# A helical minibinder against a bacterial signaling protein

A tryptophan on a beta strand marked our site, with leucines and a tyrosine nearby and aspartates in the surrounding loops. It belonged to a signaling protein from Alphaproteobacteria, the target for a series of variants of a 65-residue minibinder. Every structure and binding effect here was predicted by computation, and none was measured.

The target: MRTPALIILAAALLGGCFYAEDALVTRRTADFPVIEGAYTHTPYHPDGRAFDRPTWRGEIERNGWAYASNAEEFPHQDTRLRELLPGIYVGQKRSDEHFLFGLVWVYPDGLVTYHNPSCSDLSDAARQTYELEEEMEDGYCQIERWEVLSAVLQTYLAEHDGSPRLDGVYRPVD

The starting binder: MKELVNALLDFIKDTGGDPDDLAQDPDFVRSVKNAIEYLLENPDELLYRIMMSRYRIYFRARAAQ

Co-folded model of the target and the binder:
Amino acid sequence: MRTPALIILAAALLGGCFYAEDALVTRRTADFPVIEGAYTHTPYHPDGRAFDRPTWRGEIERNGWAYASNAEEFPHQDTRLRELLPGIYVGQKRSDEHFLFGLVWVYPDGLVTYHNPSCSDLSDAARQTYELEEEMEDGYCQIERWEVLSAVLQTYLAEHDGSPRLDGVYRPVD
Amino acid sequence: MKELVNALLDFIKDTGGDPDDLAQDPDFVRSVKNAIEYLLENPDELLYRIMMSRYRIYFRARAAQ
Repeated sequence: MRTPALIILAAALLGGCFYAEDALVTRRTADFPVIEGAYTHTPYHPDGRAFDRPTWRGEIERNGWAYASNAEEFPHQDTRLRELLPGIYVGQKRSDEHFLFGLVWVYPDGLVTYHNPSCSDLSDAARQTYELEEEMEDGYCQIERWEVLSAVLQTYLAEHDGSPRLDGVYRPVD
Repeated sequence: MKELVNALLDFIKDTGGDPDDLAQDPDFVRSVKNAIEYLLENPDELLYRIMMSRYRIYFRARAAQ
């Protein structure tokens, strides 16, 4: 269980628990709201407390249709973004043979936050409405269409009074 | 428009932010203006809550520096 468990763990830190076999943010639909430059990364604990110090620093740049860094261990390497609402993006990160989805907030001063909702964060009614069932043993829900992913993530926000859990922050380095 | 701005400023004060310092920040002021303009064009209670939570998250993330 070395490779799949390691990849799943890293993806859970860097993406949400919604996944697809194929990309839902395509080259044609990708957006590039994050200003290229140097950043630090501070993850947050599941209980909402920030880590005491940043865990990564590097240059984030656009590489083709995704964001990338030459600095090692960039947590969101090759992530594509697509706007969901003004300033609010779906983040798509490849994990092995799958794509994982989460929310990315981008602010005018360059601050970026990310939020990784899990399928269990949805109500039973919401999961029934979108037919998101029965991958509870792994904690992941499969979504294969952008329109469904978009609706699911907005339903998640509605059920949480517009307030997702904060999972991490990227801060520009002056 | 005044009511949204006042609600945001009251929220900032209630969460320990400093409204006077933020009023001097042109990026913050522009962000508030853009959010208000969007809500005036697309009035919706959920969208309002999402935009307010965006600022709550921002100040939380900024304060942890």

The binder's fourth helix supplied most of the interface, with help from its third. Each round edited the template, meaning the best design so far, and was judged against it.

## The flanks of the fourth helix

Round 1 tried Arg49Thr, at a binder arginine that formed a salt bridge with target Asp161. Predicted binding was about the same, and the template stayed. Threonine still rested against Asp161, suggesting that the charge pair contributed little.

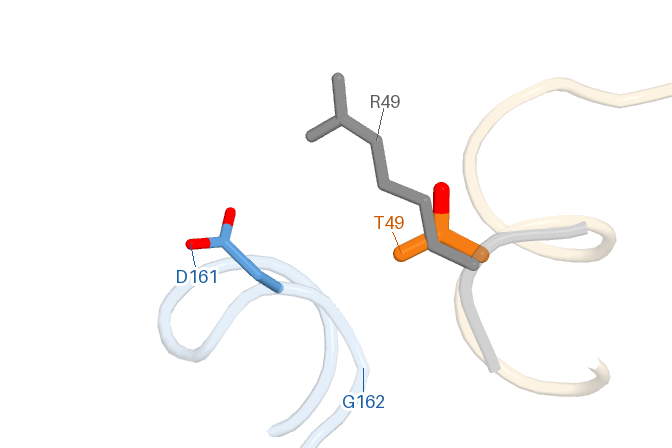
Arg49Thr beside target Asp161 and Gly162, with the old side chain gray, the new one orange and target residues blue. Only one of the repeated predictions is pictured each time, with dashes for its possible hydrogen bonds; some don't hold up in repeat predictions, and the text doesn't count them.

In round 2, Arg60Ala shortened a side chain with no lasting target contact. The edit was predicted to be tolerated, without a gain, and was not kept. Alanine also stayed out of the interface.

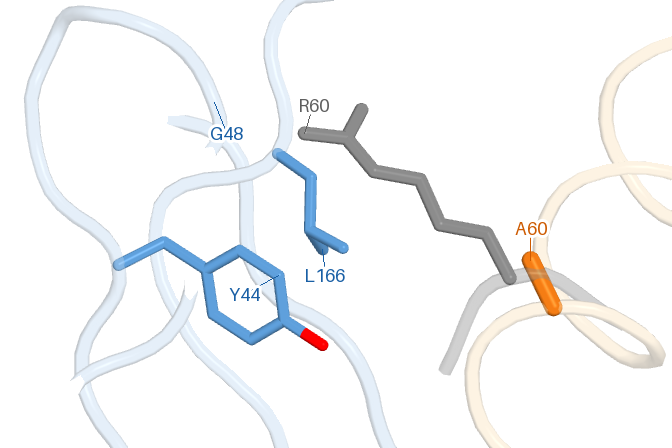
Arg60Ala, with target Tyr44, Gly48 and Leu166.

Round 3 combined Leu46Lys+Phe59Leu. Binder Leu46 lay against target Ala158, while Phe59 had no regular partner. The calculation showed no preference, so the template remained. Lysine still met Ala158, perhaps using its hydrocarbon stem as leucine would. Leu59 stayed unengaged, and binder Arg54 picked up target Gly87.

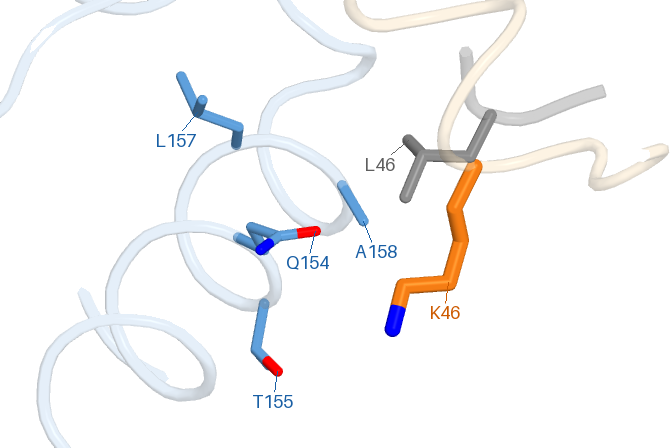
Leu46Lys, with target Gln154, Leu157 and Ala158.

## Along the helix, over strands and loops

Round 4, Ile57Ala, trimmed a binder residue nestled against target Thr113, His115 and Pro164. Predicted binding was far weaker, and the binder could not be placed reliably. Alanine was probably too small to fill the space that isoleucine had occupied.

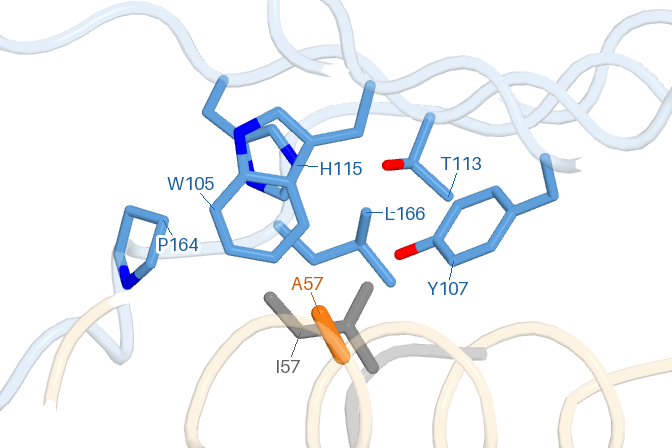
Ile57Ala among target Trp105, Thr113, His115 and Pro164.

With Leu46Pro, round 5 returned to the contact with target Ala158. This was disfavored by the calculation, and the binder's position became uncertain. Since lysine had been tolerated, the likely cause was the backbone: proline lacks the amide hydrogen used in helical hydrogen bonds.

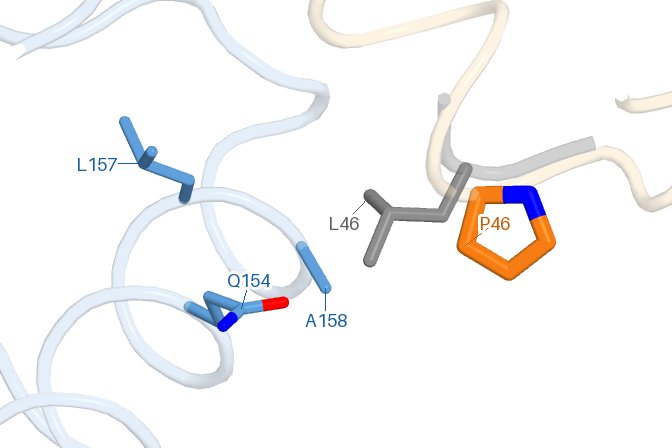
Leu46Pro near target Gln154, Leu157 and Ala158.

Round 6 introduced Arg56Tyr, where the arginine only grazed target Ser163. The edit was predicted to diminish binding, and no dependable complex emerged. So faint an original contact did not explain the loss.

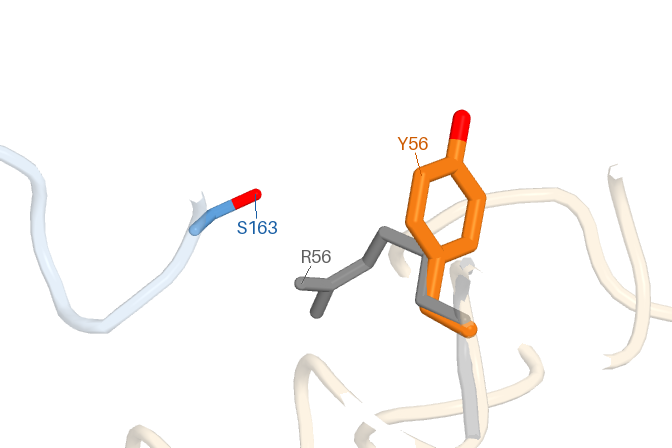
Arg56Tyr beside target Ser163.

Round 7 was Tyr58Arg. The binder's tyrosine sat against target Tyr107, Asp109 and Leu111, and hydrogen-bonded to Asp109. The predicted loss was large, with no convincing arrangement of the two proteins. Although arginine can pair with aspartate, it apparently could not replace the aromatic ring's packing.

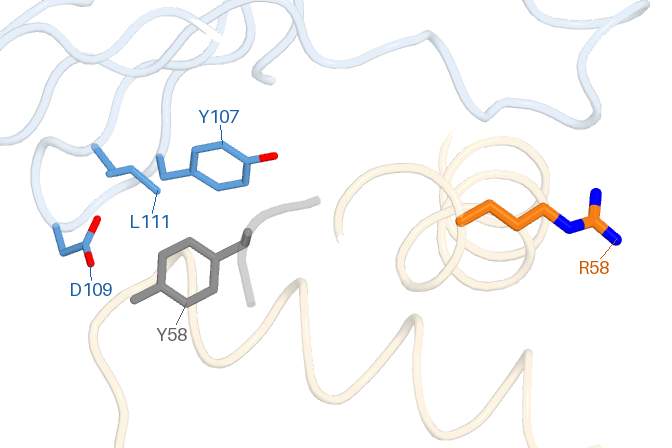
Tyr58Arg laid onto the template's pose, with target Tyr107, Asp109 and Leu111.

Round 8 put Tyr58Lys among those same target neighbors. Predicted binding was much weaker, and the placement again unreliable. Both results suggested that this patch preferred a flat ring bearing a hydroxyl to a flexible positive chain.

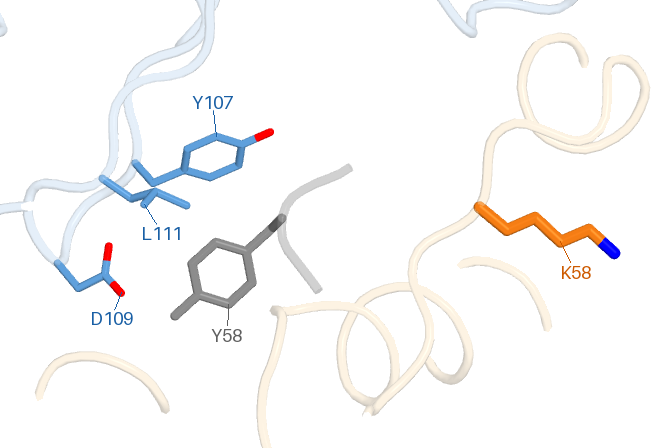
Tyr58Lys superimposed on the template's pose, with target Tyr107, Asp109 and Leu111.

In round 9 came Arg54Leu. Binder Arg54 stretched across target Ile88, Trp105 and Tyr107, hydrogen-bonding to the backbone of Val106 and, through its own backbone, to Tyr107. The edit was predicted to be very damaging and left no trustworthy complex. Leucine offered a nonpolar surface, but presumably lacked the necessary reach and polar tip.

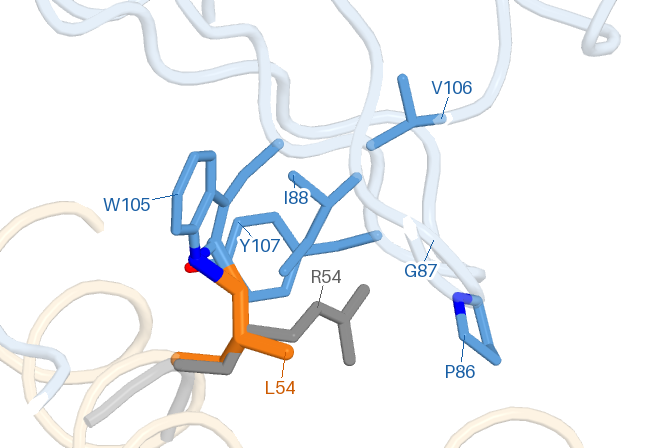
Arg54Leu, with target Ile88, Trp105, Val106 and Tyr107.

Round 10, Arg49Pro, replaced the salt-bridge partner of target Asp161. A predicted loss followed, with the binding geometry unresolved. Threonine had given up that bridge harmlessly, so distortion of the helix seemed the better explanation.

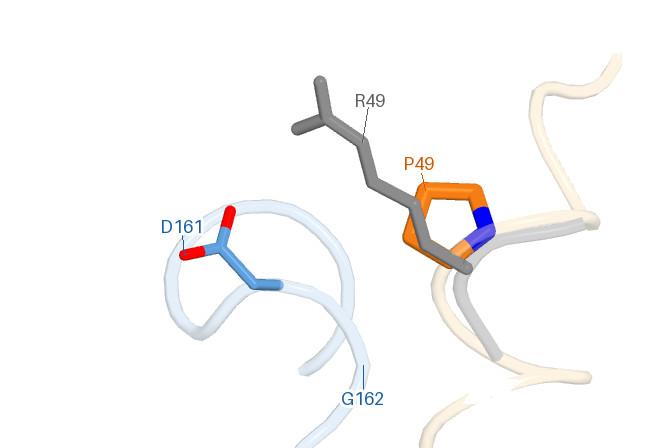
Arg49Pro near target Asp161 and Gly162.

Round 11 paired Leu47Val+Arg49Ala, at binder residues touching target Leu85 and Asp161, respectively. Predicted binding was essentially unchanged, and neither edit was kept. Val47 only brushed Leu85, and Ala49 scarcely reached Asp161 and Gly162, while binder Ile50 gained contact with target Trp105. The salt bridge again looked dispensable, though opposing effects could have canceled.

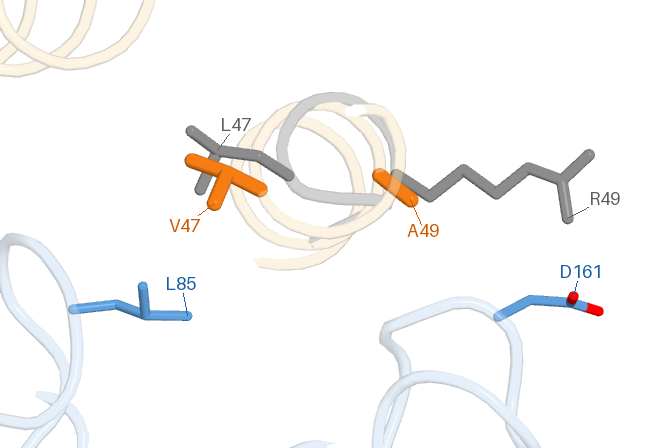
Leu47Val+Arg49Ala, with target Leu85 and Asp161.

Round 12 tested Arg54Pro, at the arginine spanning target Ile88, Trp105 and Tyr107. It was strongly disfavored by the calculation, which found no secure placement. Proline probably both removed the arginine's interactions and strained the helix. The starting design was still the template.

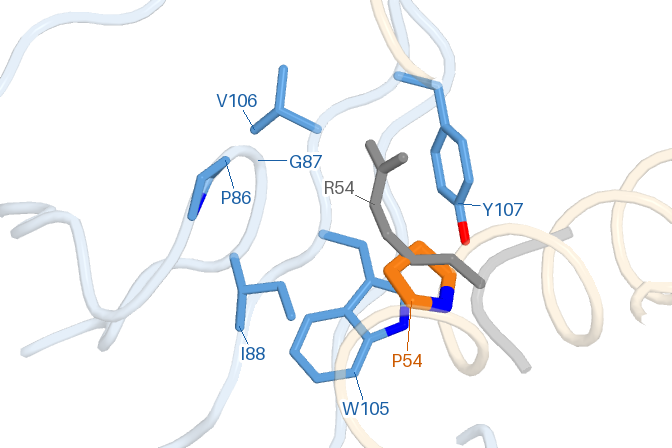
Arg54Pro among target Ile88, Trp105, Val106 and Tyr107.

## The rim and the scaffold behind it

Round 13 brought Phe11Met+Arg62Lys, in the binder's first and fourth helices. Neither original residue touched the target consistently. Predicted binding was stronger, and this variant became the template. Lys62 formed a salt bridge with target Asp109, while Met11 remained outside the interface. The bridge was a plausible cause, but neither edit was tested alone.

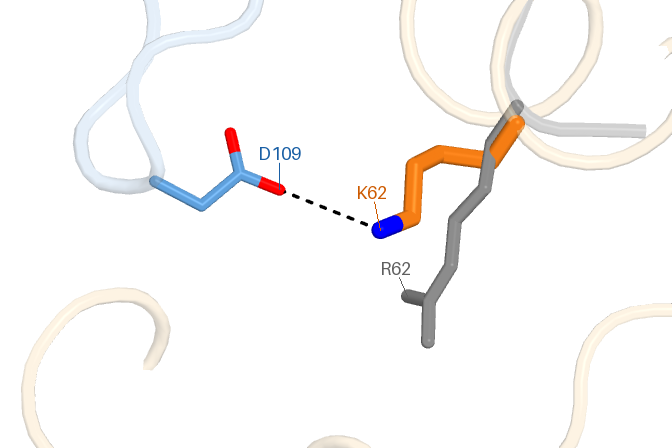
Arg62Lys beside target Asp109.

Round 14 applied Tyr38Phe+Ser53Asp. Binder Tyr38, on the third helix, leaned on target Pro86, and binder Ser53 hydrogen-bonded to target Ser163 and the backbone of Gly162. The pair was predicted to diminish binding greatly and was dropped. No reliable complex remained to inspect. Aspartate may have disrupted the hydrogen bonds and repelled target Asp161, although the missing tyrosine hydroxyl could also have mattered.

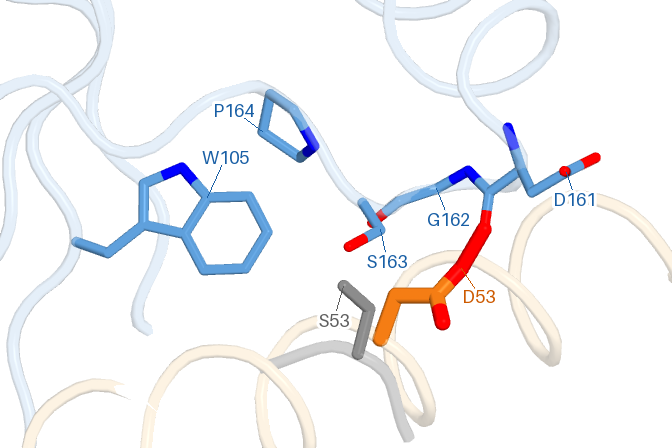
Ser53Asp, with target Trp105, Asp161, Gly162 and Ser163.

Round 15, Gly17Leu, changed a binder loop residue that had no stable contact with the target. The predicted gain was large, and the edit joined the template. Leucine did not engage the target either. Elsewhere, binder Ala61 gained packing against target Leu111, and binder Arg54 lost its backbone hydrogen bond to target Tyr107. These shifts did not readily explain so large an effect. Leucine may have steadied the binder's own fold by restricting a flexible loop.

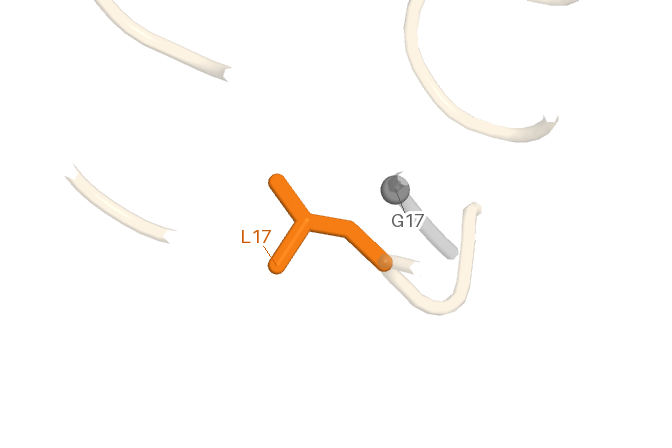
Gly17Leu in a binder loop, with no target residue near enough to draw.

Round 16 tried Leu47Val alone, at the contact with target Leu85. It was predicted to be advantageous and was carried forward. Valine kept that contact, binder Tyr38 also reached Leu85, and binder Ile50 gained target Trp105, while binder Ile57 lost target Thr113. The smaller side chain may have let its neighbors settle closer. Yet round 11 had produced the same Trp105 contact without a gain, so the benefit seemed to depend on the surrounding sequence, whether the retained Arg49 or the edits adopted since.

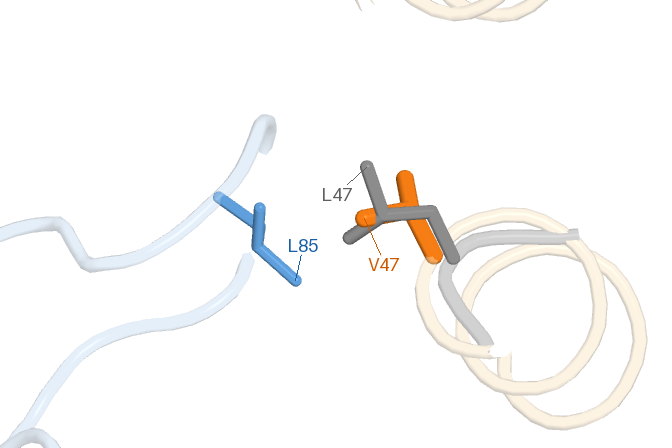
Leu47Val beside target Leu85.

## The whole interface

The best design carried Phe11Met+Gly17Leu+Leu47Val+Arg62Lys. Its predicted binding was far stronger than that of the start, and its interface was modelled with confidence.

Its sequence: MKELVNALLDMIKDTGLDPDDLAQDPDFVRSVKNAIEYLLENPDELVYRIMMSRYRIYFRAKAAQ

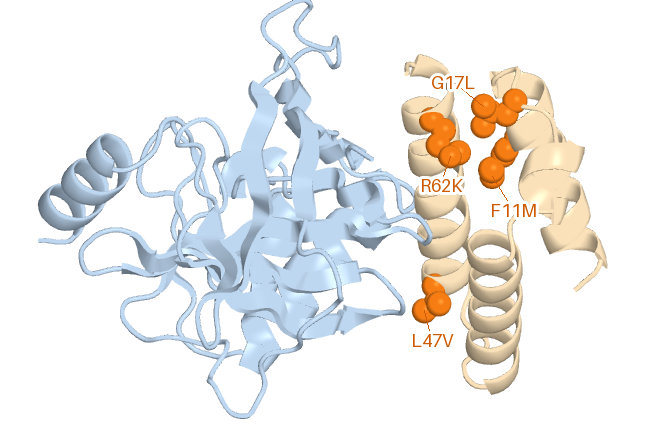
The final complex, with the target pale blue, the binder pale orange and side chains that differ from the start as orange spheres.

So what did this target want? The predictions favored an unbroken helix carrying Arg54, Ile57 and Tyr58. Binder position 54 called for a long chain with a hydrogen-bonding tip, lying over target Trp105. Position 57 called for hydrophobic bulk beside target Pro164, and position 58 for an aromatic ring able to hydrogen-bond to target Asp109. The calculations also favored keeping the binder's small, neutral Ser53 and its Tyr38, though those were only changed together.

Around that center, the predictions preferred a compact valine at binder position 47 in the later template, leucine at loop position 17, and Lys62 together with Met11. Binder positions 46, 49, 59 and 60 allowed some freedom. The calculations argued against proline in the binding helix, tyrosine at 56, and shrinking the side chain at 54 or 57. They also disfavored trading the ring at 58 for a positive charge, even with a target aspartate right beside it.